# An antibody Fv against translation initiation factor 2D

The starting design is a 230-residue antibody Fv that sits across a largely helical face of translation initiation factor 2D from Tetraselmis sp. GSL018; the target sequence may be a single domain of that protein. All structures and binding effects described here are computed, and none has been measured.

Target: MLPQQLISRGSVRVLKKGNLSPISIQTKKRQGNKKVTCVVGLETFAVDPKQFANRVQRRFACSASYDELEGSKNKNHYEIVIQGDKATQIAHLLMDDYGVPQKFISNADACSRKGK

Starting design: VH: EVKLDETGGGLVQPGRPMKLSCVASGFDFSSYRMNWVRQSPEKGLEWVAQIYEEKFGSETYYSDSVKGRFTISRDDSKSSVYLQMNNLRVEDMGIYYCTGIGYSSQYWGQGTSVTVSS VL: DVVMTQTPLSLPVSLGDQASISCRSSQSLDDGNGITLLRWYLQKPGQSPKVLIYKASNLASGVPDRFSGSGSGTDFTLKISRVEAEDLGVYFCSQDIQYPITFGGGTKLEIK

Predicted complex (target, then binder):
């Protein structure tokens, strides 16, 4: 089994089979009824966080920012914060445009909506 | 084999409603975003609307020319997508295609004709 | 909106000729991660459009290798190395980098 498209996507990391960290997509509440969507782990799949934030803003006409995570183990790892509840749209962008397999996307809000 | 079968087109007078349906087979419909795209001699190909899967909340997006008049919907248990078109205008006339989008593929139906004439 | 402009509007060819079709976008279709969100379609007479090329240069399944796509940013080219009768019809480009999804006006490939 090939390392799941990671080797074929430009920047190459040598990873152990089965050691890939999934991308985490999590919707969080802010003041009032406002929500944000937080994305972590893009680097595992060689998706540049700054460019991804720009793509999200362009596609969905919403604000998006990125900040480096704190801690030495998180060096060069970023969190993307996106205005609104965009977990579904972000998961599809990753799968449909970037070829990230669904099994490497942890989307709690999408899973919650499935249970309706 | 993938199939998308549009129905519901025909002749309609301006200001009247019409509902289009599309039934899909041959792929995992509940995992695909679905669109309506229309084609006319005057405007060529024109994207109309997109809807995300029911399991992801069925979020919708519309072209400005149809916002407030058209409603896209889906029923994943029937592998179907719909377009409710209200207050039809002559400029809405054309062939309406149902489409599905994936990573490396895009499926198109054969289209259903909508004629808007007074 | 991203405006898609195709040239030429009509391209008369003889069978066996090379054909080249241009598509230009009003804004870059590059996402910054090595992805270019441009598709090419062929619509044969009486049929719906069919995807030929996705992400600017990747052949869709079942598309002959005489088709190729190139370009990035705002300038894109579809080439057919040796035109066959089944290649005749109208070619469209489209972008899917942002809403609304937009299409070029089409290029009709026809016999001289």
């Amino acid at each position: 089994m090939l390392p799941q498209q990671l080797i074929s996507r430009g920047s190459v990391r040598v990873l152990k089979k089965g050691n890939l960290s999934p991308i985490s997509i999590q919707t969080k509440k802010r003041q009032g009824n406002k929500k944000v969507t937080c994305v972590v782990g893009l680097e595992t799949f060689a998706v540049d966080p700054k460019q991804f934030a720009n793509r999200v803003q362009r596609r969905f006409a919403c604000s998006a920012s990125y900040d480096e995570l704190e801690g030495s183990k998180n060096k060069n790892h970023y969190e993307i914060v996106i205005q609104g509840d965009k977990a579904t749209q972000i998961a599809h962008l990753l799968m449909d445009d970037y070829g990230v397999p669904q099994k490497f996307i942890s989307n709690a809000d999408a899973c919650s909506r499935k249970g309706k | 084999e993938v199939k998308l079968d549009e129905t519901g087109g025909g002749l309609v007078q301006p200001g009247r409603p019409m509902k289009l349906s599309c039934v899909a087979s041959g792929f995992d419909f509940s995992s695909y975003r679905m669109n309506w795209v229309r084609q006319s001699p005057e405007k060529g190909l024109e994207w109309v609307a997109q809807i995300y899967e029911e399991k992801f909340g069925s979020e919708t997006y519309y072209s400005d020319s149809v916002k407030g008049r058209f409603t896209i919907s889906r029923d994943d248990s029937k592998s179907s997508v719909y377009l409710q078109m209200n207050n039809l205008r002559v400029e809405d006339m054309g062939i309406y295609y149902c489409t599905g989008i994936g990573y490396s593929s895009q499926y198109w139906g054969q289209g259903t004709s909508v004629t808007v004439s007074s | 909106d991203v405006v898609m402009t195709q040239t030429p509007l009509s391209l008369p060819v003889s069978l066996g000729d090379q054909a080249s079709i241009s598509c230009r976008s009003s804004q870059s279709l590059d996402d910054g991660n090595g992805i270019t969100l441009l598709r090419w379609y062929l619509q044969k007479p009486g049929q719906s459009p069919k995807v030929l090329i996705y992400k600017a240069s990747n052949l869709a399944s079942g598309v002959p290798d005489r088709f190729s796509g190139s370009g990035s940013g705002t300038d894109f080219t579809l080439k057919i190395s040796r035109v066959e009768a089944e290649d005749l019809g109208v070619y469209f480009c489209s972008q899917d980098i942002q809403y609304p999804i937009t299409f070029g006006g089409g290029t009709k490939l026809e016999i001289k």

Residues are numbered sequentially along each chain, not by an antibody numbering scheme. Binder residues are labelled VH or VL.

The VL domain covers a basic stretch of target helix, with CDR-L3 against Arg55, Arg58 and Arg59, while CDR-L1 gathers around target Tyr98 and reaches the loop carrying Val47 and Asp48. On the VH side, CDR-H2 lies along target Thr88, Gln89 and His92, and CDR-H1 and CDR-H3 meet target Asp96. Each variant is made from, and compared with, the best design so far, called the parent sequence.

## CDR-H2 and CDR-L1 at the rim

According to the prediction, VH K55Q makes the binder worse at holding the target. VH Lys55, in CDR-H2, has no stable contact with the target, and the glutamine variant cannot be placed with confidence. The swap removes a positive charge, but no lost contact explains the result.

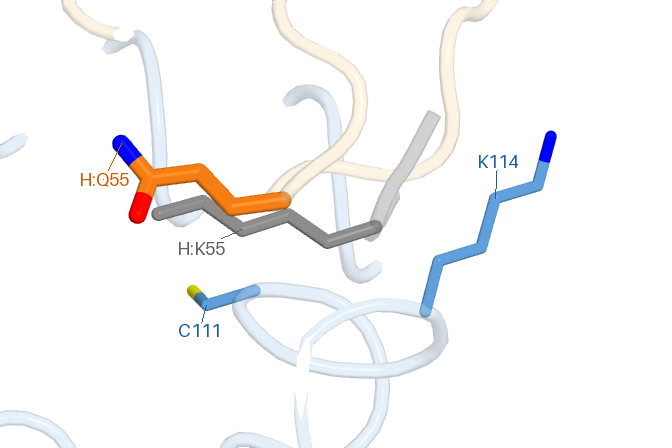
VH K55Q near target Cys111 and Lys114, with the old side chain in gray, the new one in orange and target residues in blue. Here and below, any dashes link polar atoms that lie close in one sampled model; the discussion ignores those that don't recur across predictions.

The binder with VL G32A should bind the target much less avidly than the parent sequence. VL Gly32 only grazes target Gln51, but it lies between VL Asp31 and VL Asn33, which both contact target Tyr98. The variant has no reliable binding mode. Even a methyl group may crowd the target here, or the loop may need a backbone shape that glycine adopts most easily.

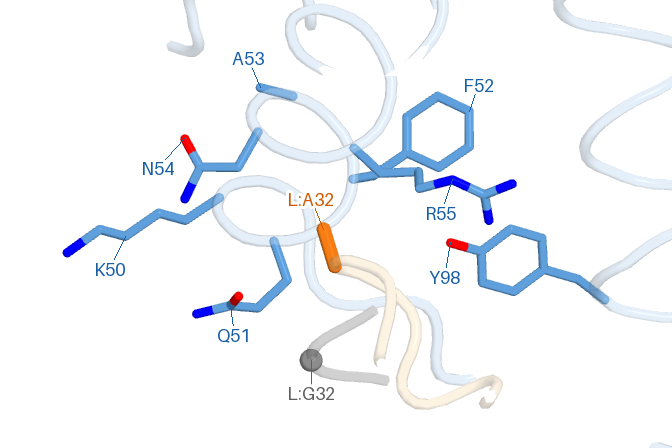
VL G32A laid onto the parent pose, near target Gln51, Arg55 and Tyr98.

## Around the target's arginines, Asp96 and Tyr98

Set against VH R33Y, the parent sequence has a large advantage in predicted binding. VH Arg33, in CDR-H1, forms a salt bridge with target Asp96, although it also lies near the like charge of target Arg59. Tyrosine would remove both the repulsion and the bridge, and no dependable pose emerges. The bridge appears to be worth more than the repulsion costs.

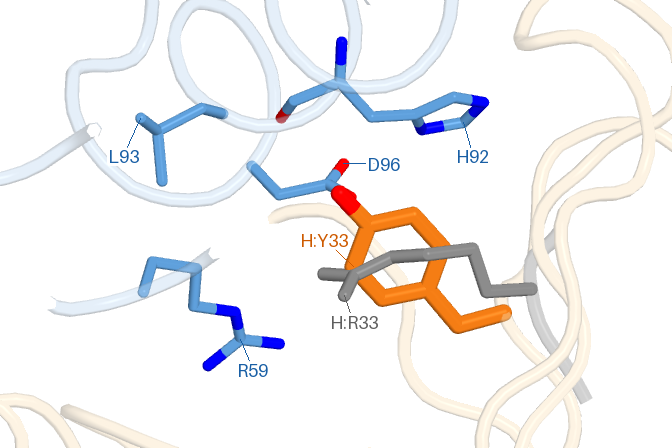
VH R33Y superposed on the parent pose, with target Arg59, His92 and Asp96.

Computed binding by the VL Q98Y variant trails far behind that of the parent sequence. VL Gln98, in CDR-L3, rests against target Arg58 and hydrogen-bonds to it. An aromatic ring can in principle stack on arginine, yet the variant's position on the target is uncertain. The slimmer, flexible amide probably meets Arg58 in a way the ring cannot.

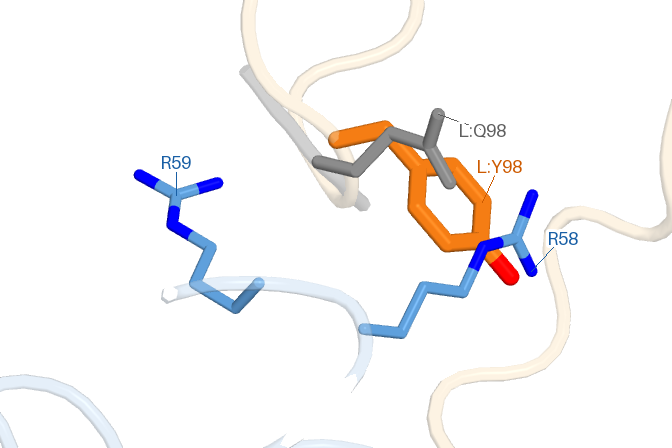
VL Q98Y laid onto the parent pose, beside target Arg58 and Arg59.

Per the model, binding after VL G32S moves sharply downward from that of the parent sequence. Serine offers a hydroxyl where glycine just brushes target Gln51, but like alanine it gives no trustworthy complex. That two small side chains, one polar and one not, fare alike suggests a need for glycine's minimal size or backbone freedom.

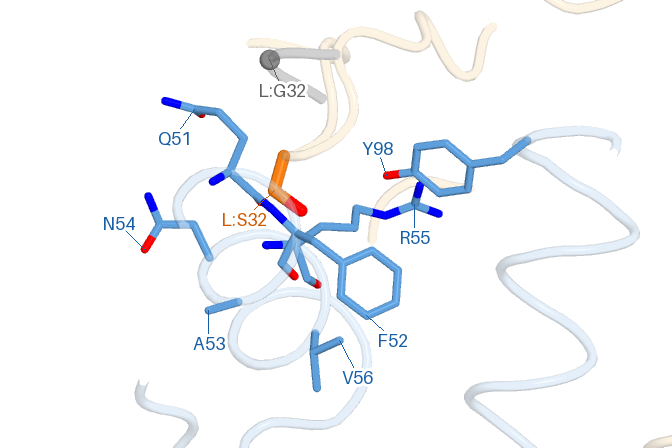
VL G32S superposed on the parent pose, near target Gln51, Asn54 and Arg55.

The prediction is that VL I35Q makes the binder much worse at holding the target. VL Ile35, in CDR-L1, lies against target Tyr98, a natural partner for a branched hydrocarbon side chain. With glutamine, the binder has no well-defined placement. A polar amide is probably a poor substitute for this nonpolar contact.

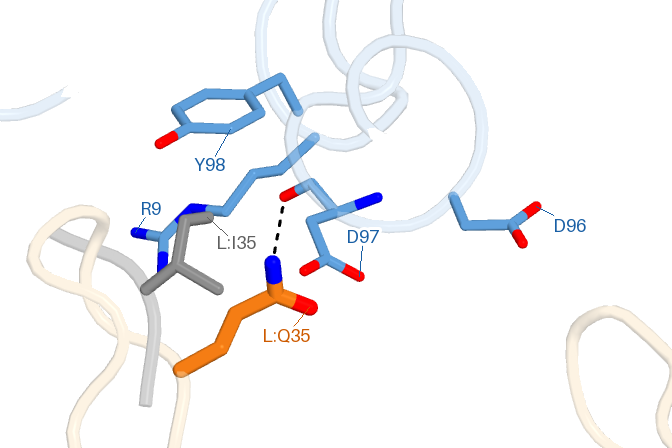
VL I35Q with target Arg9, Asp97 and Tyr98.

With VL I97E, the binder should bind far less avidly than the parent sequence. VL Ile97, in CDR-L3, packs against target Arg55 and Arg58, and its backbone hydrogen-bonds to Arg55. Glutamate looks complementary to these charges, but the variant yields no credible pose. Arginine also has a long hydrocarbon stem, and covering that surface may matter more here than pairing with the charged tip.

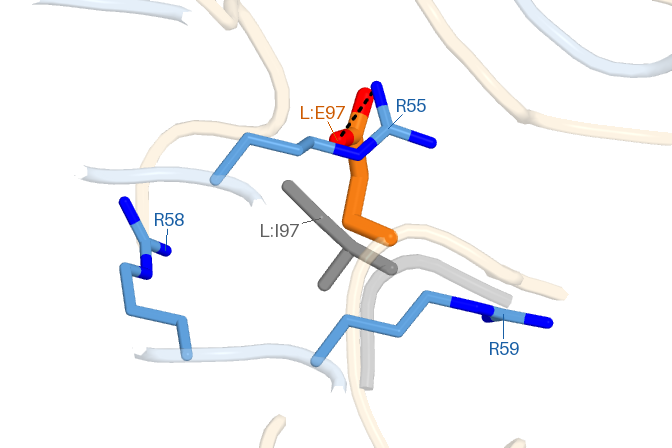
VL I97E among target Arg55, Arg58 and Arg59.

Between VH R33N and the parent sequence, modelled binding strongly favors the parent. Asparagine is short and neutral, so it cannot reproduce the salt bridge to target Asp96, and the pose is again unresolved. The losses with both a large and a small neutral residue point to a need for arginine's charge and reach.

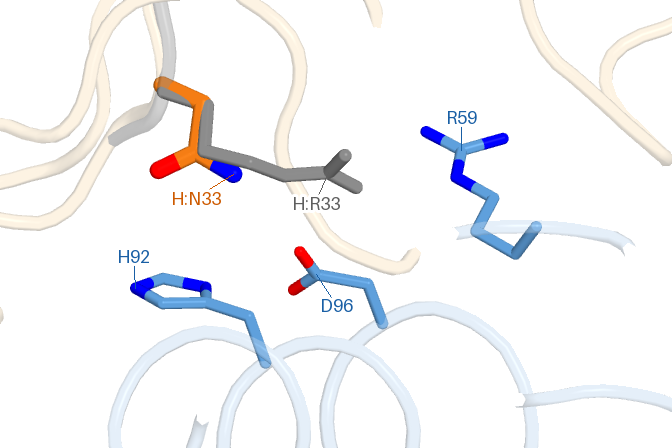
VH R33N laid onto the parent pose, with target Arg59, His92 and Asp96.

## The VH loops near target His92 and Asp96

Predicted binding by the VH E53K variant far surpasses that of the parent sequence. VH Glu53, in CDR-H2, packs against target His92 and hydrogen-bonds to it. Lysine keeps the packing, bonds to His92 through its backbone and adds a salt bridge to target Asp96. Elsewhere, VH Tyr103 gains a contact with target Gly10. The likely main cause is that an acid near Asp96 has become a base able to pair with it. This variant becomes the parent sequence.

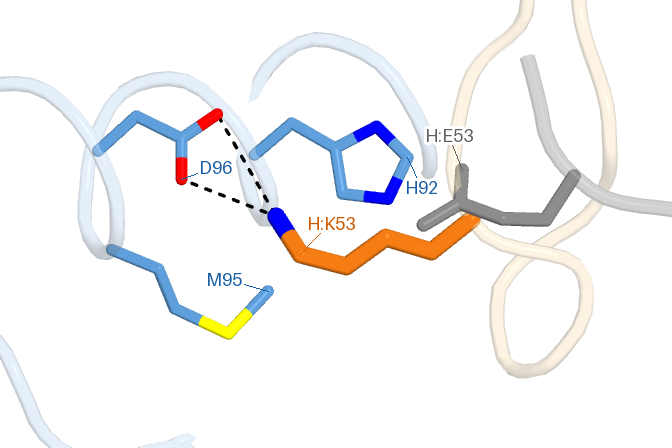
VH E53K with target His92, Met95 and Asp96.

In the model, VH G102I moves binding downward relative to the new parent sequence. At this CDR-H3 position, glycine and isoleucine alike make only marginal contact with target Asp96. The changes lie elsewhere: VL Lys55 gains a hydrogen bond to the backbone of target Asp97, but VH Tyr103 loses its packing against target Gly10, Asp96 and Asp97. The added bulk seems to shift the neighboring tyrosine while contributing little of its own.

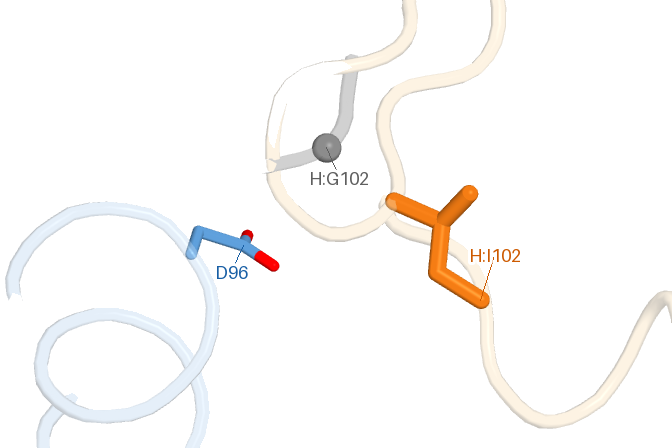
VH G102I beside target Asp96.

## CDR-L1 against the target's Asp48 loop

According to the prediction, VL N33Y leaves the binder far worse at holding the target. In the parent sequence, VL Asn33 nestles against target Val47, Asp48 and Tyr98, hydrogen-bonds to the backbone of Asp48, and uses its own backbone to bond to target Arg9. Tyrosine merely skims target Asp48 and Gln51.

VL Asp31 gains a salt bridge to target Arg55, but VL Gln27 loses its hydrogen bond to target Arg58, and VH Tyr103 loses contact with target Gly10 and Asp96. The ring is probably too large for the niche that the small amide fills, and the disturbance reaches both chains.

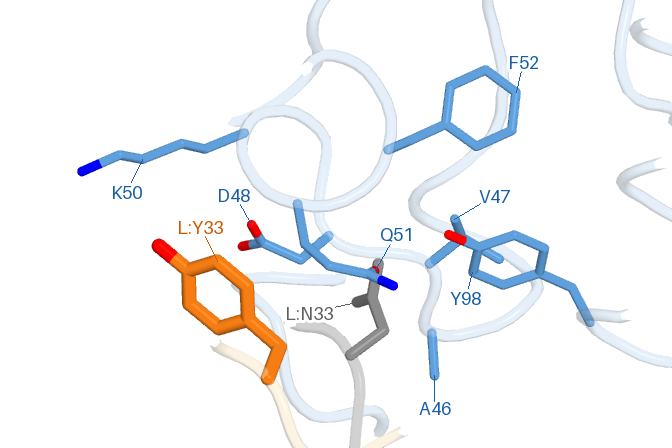
VL N33Y with target Val47, Asp48, Gln51 and Tyr98.

## CDR-H2 along target Thr88, Gln89 and His92

The VH Y52R variant is expected to bind much less avidly than the parent sequence. VH Tyr52 lays its ring against target Thr88, Gln89 and His92, whereas the arginine variant finds no convincing orientation on the target. The swap gives up an aromatic surface and may bring positive charge too close to target Arg59 and VH Arg33.

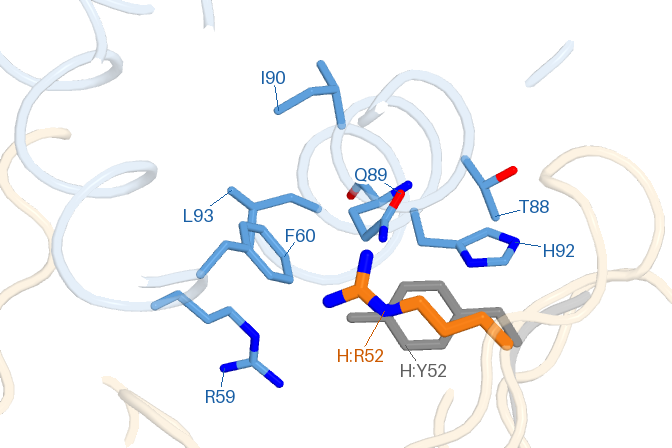
VH Y52R superposed on the parent pose, with target Arg59, Phe60, Gln89 and His92.

Comparing VH Y52F with the parent sequence, the advantage in predicted binding goes to the variant. Phenylalanine retains the packing against target Thr88, Gln89 and His92 and adds target Phe60. Contacts of VH Glu59 with target Gln89 and of VH Tyr103 with target Gly10 drop away. Together with the arginine result, this suggests a preference for a nonpolar ring: the tyrosine hydroxyl has no evident bonding partner on the target, and removing it may ease the approach to Phe60. The swap is carried forward alongside VH E53K.

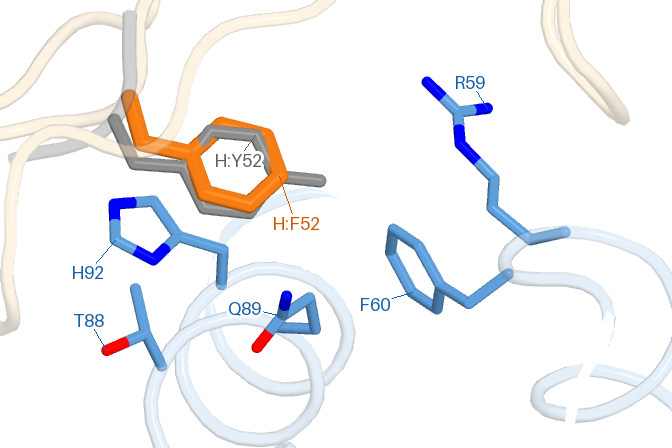
VH Y52F with target Phe60, Thr88, Gln89 and His92.

Modelled binding by the VH K53N variant falls well short of that of the parent sequence. Asparagine still packs against target His92, but both the salt bridge to target Asp96 and the backbone hydrogen bond to His92 disappear. VH Glu59 regains its contact with target Gln89, evidently without making up the loss. Since lysine outperforms both an acidic and a neutral residue, its benefit probably comes from reaching Asp96 with a positive charge, beyond simply removing a negative one.

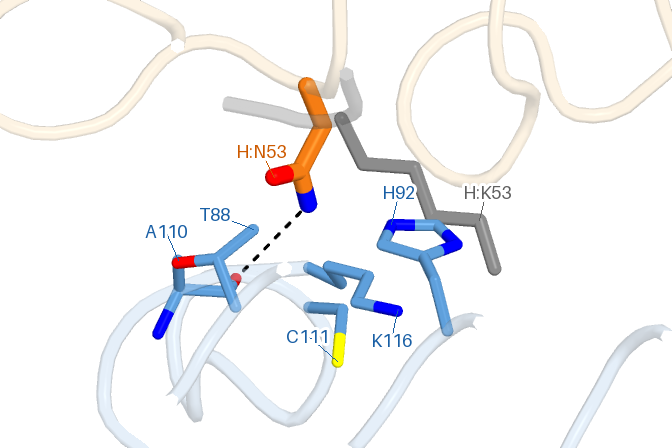
VH K53N with the parent binder laid onto the variant's pose, near target Thr88 and His92.

## The whole interface

The best design overall carries VH Y52F/E53K. It is predicted to bind far better than the starting design, and its modelled interface is of moderate confidence.

Final design: VH: EVKLDETGGGLVQPGRPMKLSCVASGFDFSSYRMNWVRQSPEKGLEWVAQIFKEKFGSETYYSDSVKGRFTISRDDSKSSVYLQMNNLRVEDMGIYYCTGIGYSSQYWGQGTSVTVSS VL: DVVMTQTPLSLPVSLGDQASISCRSSQSLDDGNGITLLRWYLQKPGQSPKVLIYKASNLASGVPDRFSGSGSGTDFTLKISRVEAEDLGVYFCSQDIQYPITFGGGTKLEIK

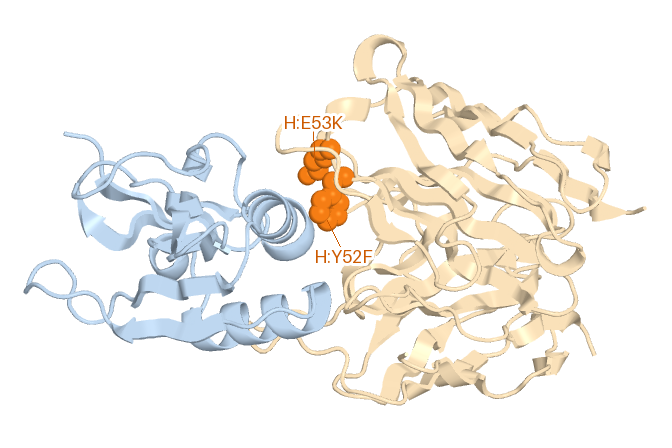
The final complex, with the target in pale blue, the binder in pale orange and the side chains changed by VH Y52F/E53K as orange spheres.

On the VH side, the predictions favor two long, basic side chains, VH Arg33 and VH Lys53, paired with target Asp96, and a nonpolar ring at VH position 52 against target Phe60 and the helix bearing His92. VH Phe56 and VH Tyr103 also make broad contacts in the final model, although neither is varied here.

On the VL side, they favor isoleucine at VL positions 35 and 97, covering target Tyr98 and target Arg55 and Arg58 respectively. Hydrogen-bonding amides suit VL position 33, against the target's Asp48 loop, and VL position 98, against target Arg58.

The predictions argue against replacing those amides with tyrosine, making those isoleucines polar or charged, putting arginine at VH position 52, or neutralizing VH positions 33 and 53. They also favor keeping VL Gly32, VH Gly102 and VH Lys55, even though these residues have little direct contact with the target.